Student: This site on the HMG box domain-containing protein from Meloidogyne exposes aromatic and aliphatic side chains beside positive charges. How does a binder cover that greasy surface while satisfying its polar neighbours?

The target sequence is: MMPSTSDESKENSNPNNEQQINKYAPRQPWSDYFIWLQENMQKFIDKYGKIDYLRHAITEWQNMPVKEKLIWTKKSEKDKRRYQREVVEYYKLKYQNVEEQVE

The starting minibinder, of 76 residues, is: PSRKTRRLVRILRFYSRILLGPNPRIRRAIARAAEDEDVDAFRRIALQILQSQYQTPTVLRFTDEFADALAMPDDQ

Predicted starting complex, target first:
Amino acid sequence: MMPSTSDESKENSNPNNEQQINKYAPRQPWSDYFIWLQENMQKFIDKYGKIDYLRHAITEWQNMPVKEKLIWTKKSEKDKRRYQREVVEYYKLKYQNVEEQVE
Amino acid sequence: PSRKTRRLVRILRFYSRILLGPNPRIRRAIARAAEDEDVDAFRRIALQILQSQYQTPTVLRFTDEFADALAMPDDQ
Repeated sequence: MMPSTSDESKENSNPNNEQQINKYAPRQPWSDYFIWLQENMQKFIDKYGKIDYLRHAITEWQNMPVKEKLIWTKKSEKDKRRYQREVVEYYKLKYQNVEEQVE
Repeated sequence: PSRKTRRLVRILRFYSRILLGPNPRIRRAIARAAEDEDVDAFRRIALQILQSQYQTPTVLRFTDEFADALAMPDDQ
């Protein structure tokens, strides 16, 4: 959990903002496969090496029972909800700036 | 650039376009990795392509072709 001291956009109502505009679009949501891969990648690298590990990981994922995959699918759905919240905030800030210019 | 590097560039450019659509950031990253002949950068780019991808036949082909290219001899 990040402290609230990093919330700079709330204080940015004046033209004295010389800091970079660092509001990039939020990252795309991750798939259930990729979330699982990230948590297991090192074990596959250790076992199969840097060249072949991905093909072994994909095979293991494809053979994984649906019940076990659901653990990871739920994590991916949580990340989709994170993305949806961040996209809304991203466009809210952009539309605020446009309205200020219309004057 | 080596035959291995050219093969990796072709695979990454092809599958990034199919799976992600036009993506200037990934295209520039591929070009930089090719200029540096940086195999680890190619691996990182492959992972970037996979981040949002589900297990489709296209993703399986991508993974196999990428691994085969990584296995090529470096300077033959």

Tutor: The binder meets it with helix 3, helix 4 and the loop between them. All structures here are computed, so every effect on binding is a prediction rather than a measurement. Each step is compared with the baseline, the best design so far, and residues are the binder's unless I assign them to the target.

Student: What does Q55R do?

Tutor: Predicted binding is far weaker. In the loop, Q55 lies against target Y33, I58 and W61, whereas the arginine variant has no reliable placement. A charge probably suits this nonpolar patch badly.

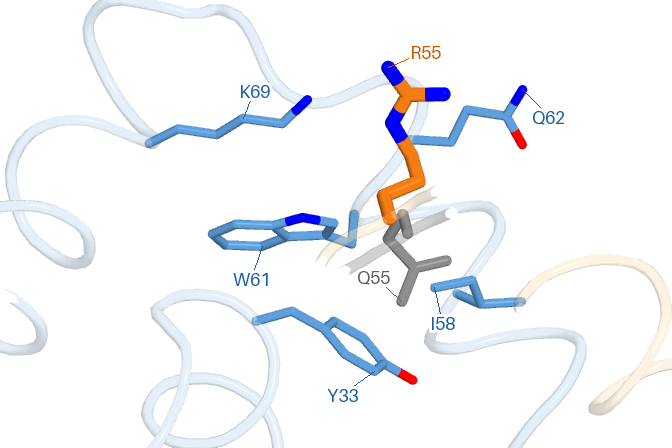
Q55R near target Y33, I58 and W61, with the old side chain gray, the new one orange and target residues blue. The close-ups each come from a single predicted structure, whose polar contacts are dashed; the text follows the consensus of the predictions, so the two can differ.

Student: And Q51V+Q55H?

Tutor: It is a poorer predicted binder. Q51, on helix 3, touches target W30 and F34 and shares a backbone hydrogen bond with target S31. The variant's position is uncertain, and the effects of branched valine and polar histidine cannot be separated.

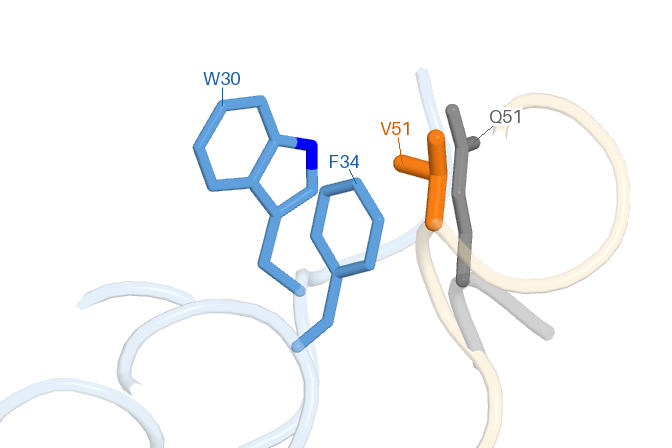
Q51V beside target W30 and F34.

Student: What about R43Y+Q51R+S52N+T63V?

Tutor: By the model, it is much less likely to bind. Originally R43 meets target K50, S52 grazes target P29 and S31, and T63 contacts target L54 and I58. No dependable arrangement emerges afterwards. Arginine at 51, beside the target's aromatic rings, is only one suspect.

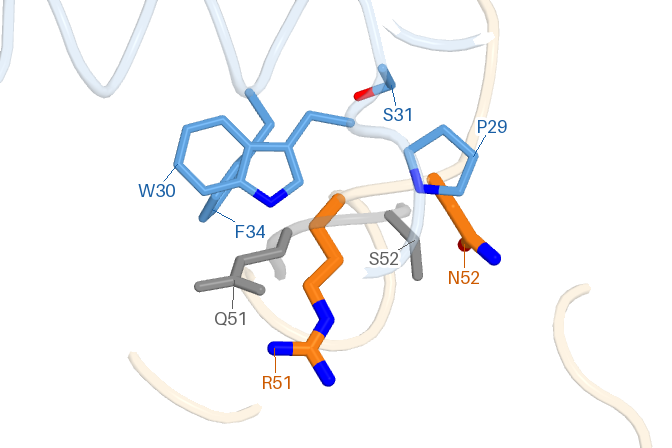
Q51R and S52N near target P29, W30, S31 and F34.

Student: On helix 4, how does D64Y+L70F fare?

Tutor: It is predicted to bind far more weakly. D64 forms a salt bridge with target R55, and L70 rests on target I51. The new contacts are unresolved, but tyrosine cannot supply that charge, and phenylalanine may fit poorly.

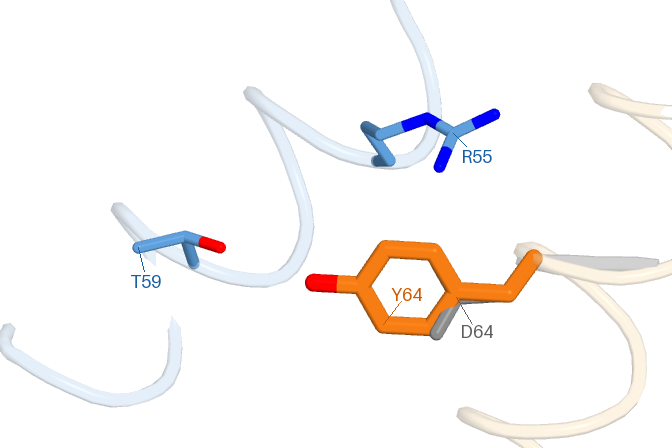
D64Y laid onto the earlier design's pose, near target R55 and T59.

Student: And L70W alone?

Tutor: Predicted binding is much weaker. Leucine's contact with target I51 gives way to an uncertain placement of the whole binder. Both side chains are hydrophobic, so I suspect size or shape.

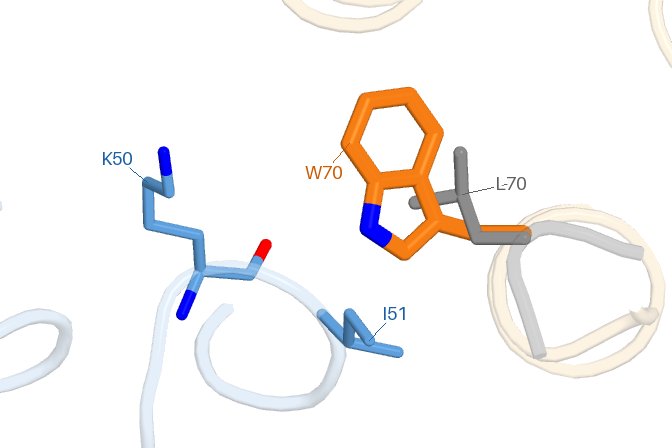
L70W beside target K50 and I51.

Student: What happens with Q51A+Y54P?

Tutor: This is a better predicted binder and becomes the baseline. Alanine gives up target W30 but keeps target F34 and the backbone bond to target S31. Proline loses tyrosine's hydrogen bond to target K80 and only brushes target S31. Meanwhile, S52 gains a hydrogen bond to the backbone of target P29, and L47 reaches target L54. Proline may stiffen the loop favorably, though this step isolates neither replacement.

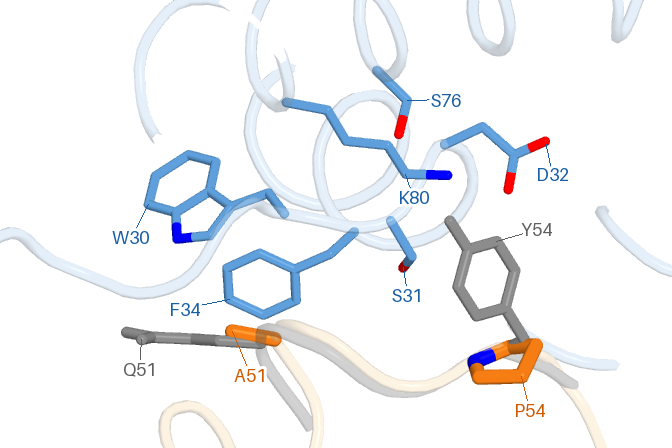
Q51A+Y54P near target W30, S31, F34 and K80.

Student: How about Q55F+A71Y?

Tutor: It is predicted to bind more weakly. Phenylalanine keeps glutamine's partners and adds target Q62. On helix 4, tyrosine leans on target I51 and D52, where alanine hardly reaches. These added contacts do not explain the decline.

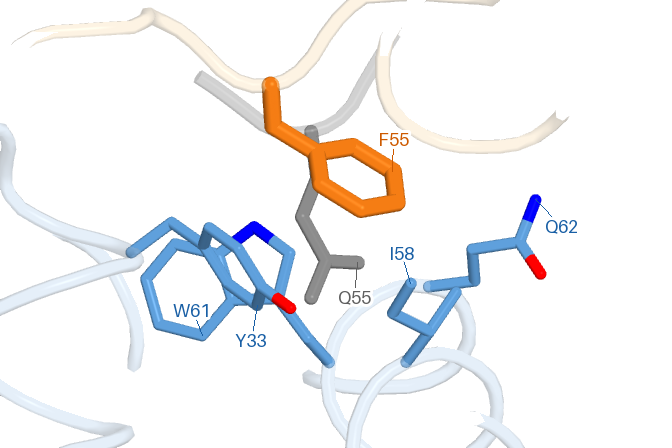
Q55F among target Y33, I58, W61 and Q62.

Student: What comes of T63Y+D64Q+D68W+A71L?

Tutor: A far poorer predicted binder. D64 and D68 both pair with target R55 in the baseline, and the variant cannot be placed reliably. Removing both acids plausibly hurts, though the added bulk along helix 4 could too.

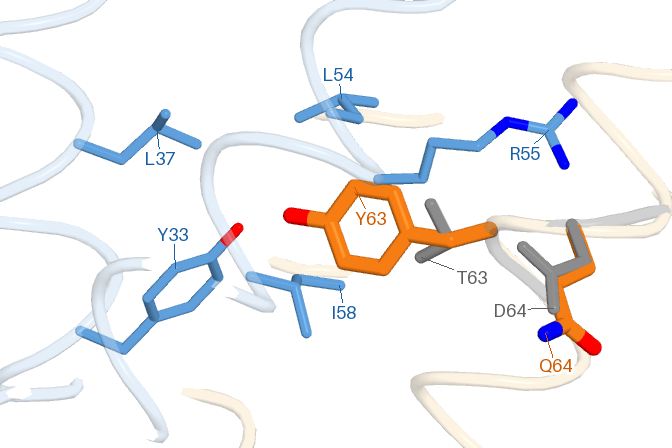
T63Y and D64Q laid onto the earlier design's pose, near target L54, R55 and I58.

Student: And R25Y+A71W?

Tutor: Predicted binding is far weaker. On helix 2, R25 touches target Y24, while tyrosine finds no lasting partner. Tryptophan gains contact with target I51 and D52, hydrogen bonding to the latter, but S52 loses its bond to target P29. The losses may outweigh the gains.

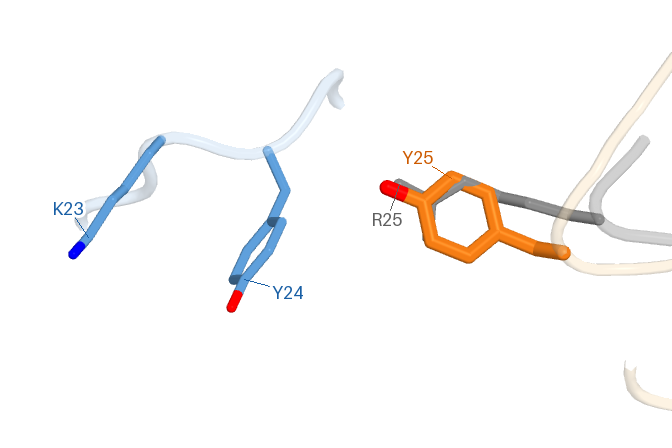
R25Y near target K23 and Y24.

Student: What does Q55L do?

Tutor: It is predicted to bind far more tightly and is carried forward. Leucine touches the same target Y33, I58 and W61 as glutamine, while L47 and T63 lose contact with target L54. The likely benefit is chemical matching: leucine covers the greasy patch without stripping water from a polar amide.

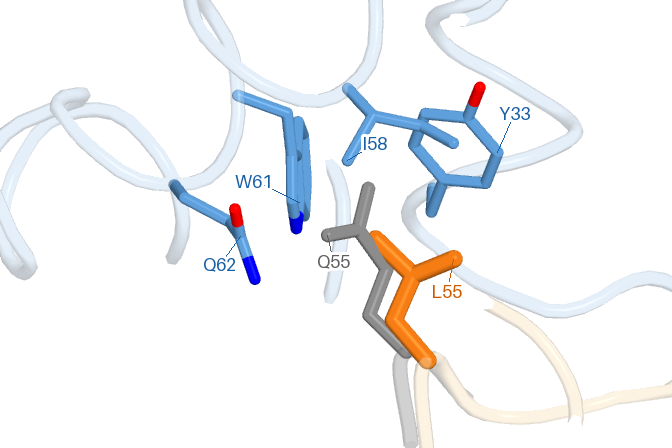
Q55L against target Y33, I58 and W61.

Student: How does I11T+P24D+R43Q+S52N compare?

Tutor: It is much less likely to bind, by the model. Asparagine loses serine's hydrogen bond to target P29, and Q43 scarcely reaches target K50, although T63 regains target L54. Positions 11 and 24, on helices 1 and 2, make no persistent target contact but might affect the binder's fold.

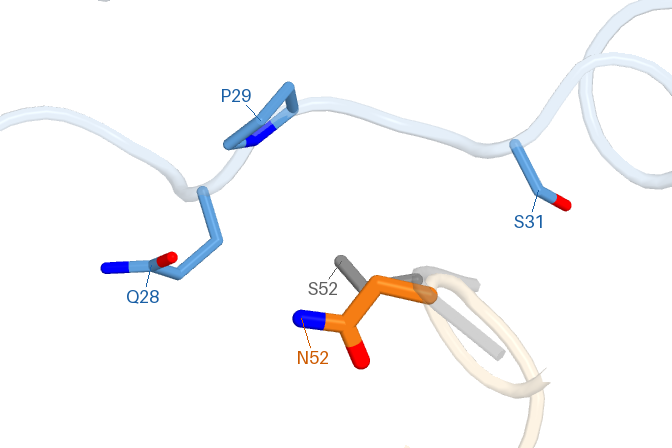
S52N beside target Q28, P29 and S31.

Student: And E35R+R43Q+T63V+A67T?

Tutor: Predicted binding is stronger, and all four join the baseline. Q43 removes a positive charge beside target K50 and hydrogen bonds to its backbone. V63 keeps target I58 and adds target L54, trading a hydroxyl for a methyl. T67 settles against target I51 and R55, which alanine only skims, and D64 adds a backbone hydrogen bond to target R55. R35, on helix 2, has no steady partner. No single replacement can take the credit.

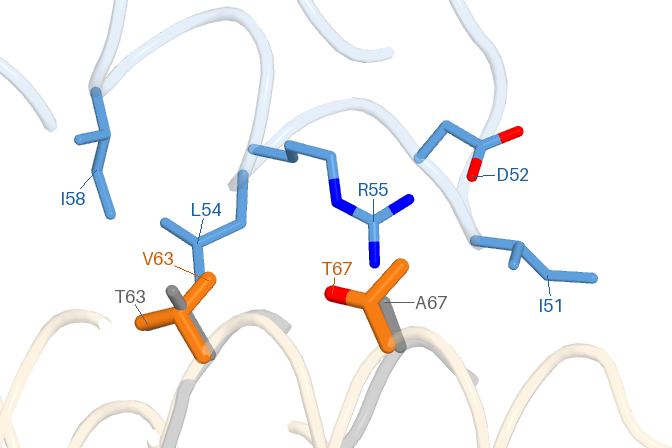
A67T and T63V near target I51, L54, R55 and I58.

Student: What about L47A+T67Y?

Tutor: It is a much poorer predicted binder. L47, on helix 3, covers target F34 and M41, and T67 meets target I51 and R55. Without a trustworthy structure, I can only infer that alanine leaves a gap, tyrosine crowds its site, or both.

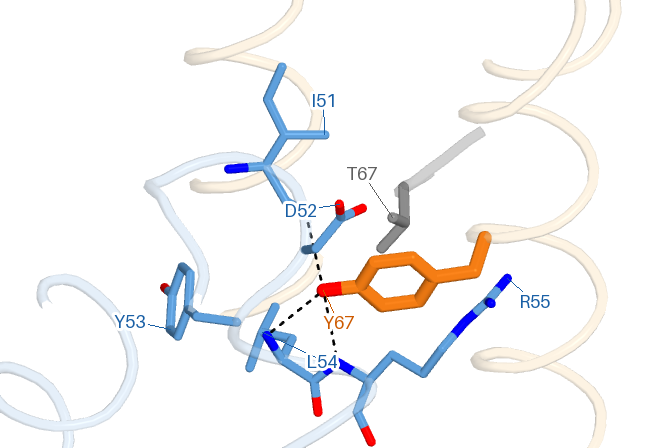
T67Y near target I51, D52 and R55.

Student: And L47Y+L55I?

Tutor: This is predicted to bind far more weakly. Tyrosine keeps leucine's partners and adds target L37 and a hydrogen bond to target Q38. Isoleucine loses target I58, and S52 releases target P29. Either the larger ring or isoleucine's branching near the backbone may disturb the fit.

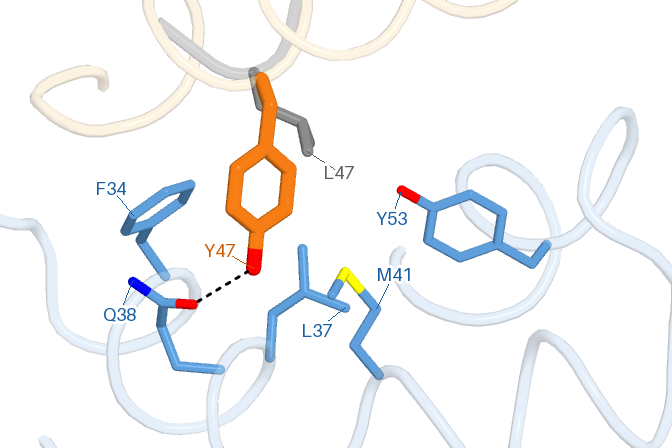
L47Y among target F34, L37, Q38 and M41.

Student: What does A51Q do?

Tutor: Predicted binding is about the same, so alanine stays. Glutamine touches and hydrogen bonds to target W30, and L50 gains target F34, without evident benefit. This suggests that Y54P matters more in the earlier pair, although the background now differs.

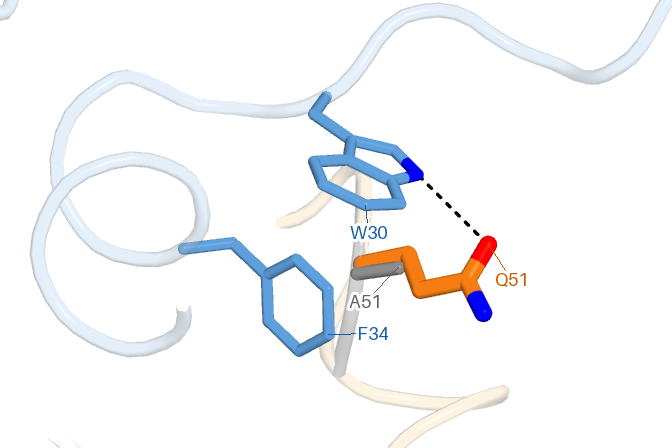
A51Q beside target W30 and F34.

Student: And R27E?

Tutor: Predicted binding is essentially unchanged, and the baseline keeps arginine. Neither side chain on helix 2 holds a target contact, which probably explains why reversing the charge is tolerated.

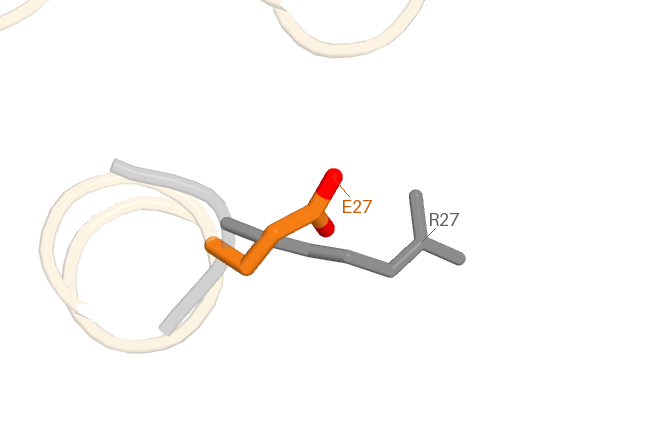
R27E, with no target residue close enough to draw.

Student: How does A51V+V63F fare?

Tutor: By the model, it is far less likely to bind. V51 adds target W30 and F63 adds target Y33, but L60 shifts from target I58 to target Q62, and T67 loses target I51. Extra bulk may displace helix 4.

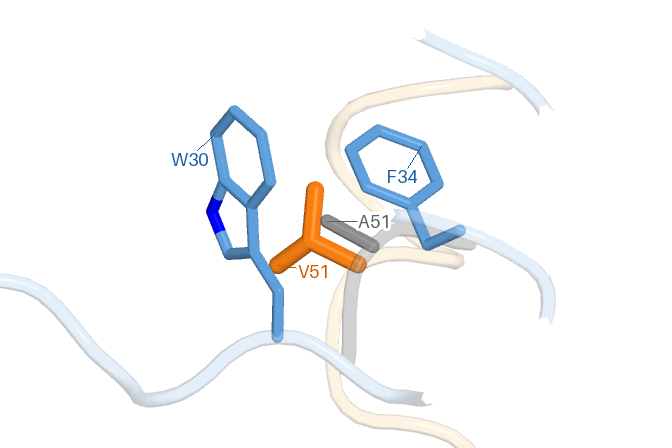
A51V beside target W30 and F34.

Student: Which design is best overall?

Tutor: The one carrying E35R+R43Q+Q51A+Y54P+Q55L+T63V+A67T is a far better predicted binder than the start, with a confidently modelled interface.

Its sequence is: PSRKTRRLVRILRFYSRILLGPNPRIRRAIARAARDEDVDAFQRIALQILASQPLTPTVLRFVDEFTDALAMPDDQ

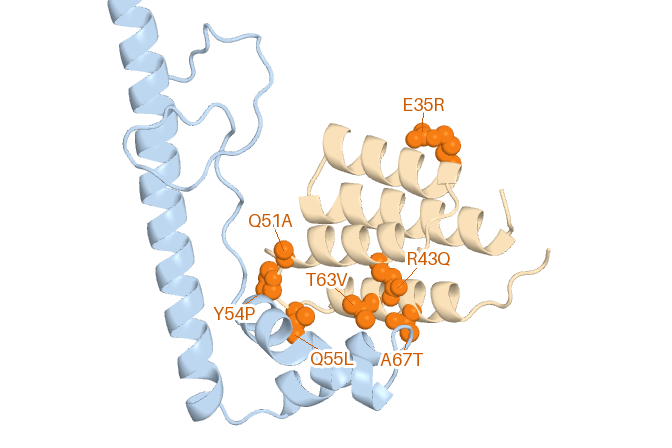
The final complex, with the target pale blue, the binder pale orange and side chains that differ from the start as orange spheres.

Student: So what does this target want from a binder?

Tutor: The predictions favor moderately sized aliphatic side chains on its hydrophobic face. The clearest case is L55 against target Y33, I58 and W61. Around it, L47 covers target F34 and M41, while L50, L60 and V63 cover target L54 and I58, and T67 and L70 meet target I51.

At the edges, they favor acids facing positive charges: D40 for target K50, with neutral Q43 nearby, and D64 and D68 for target R55. A51, S52 and Q53 supply hydrogen bonds to the target's loop at P29 and S31, and position 51 also accepts glutamine.

They argue against arginine at 55 and tryptophan at 70. Less certainly, since these replacements come in groups, they disfavor removing the helix 4 acids, replacing L47 or S52, and adding aromatic rings along helix 4, even when those rings make more contacts.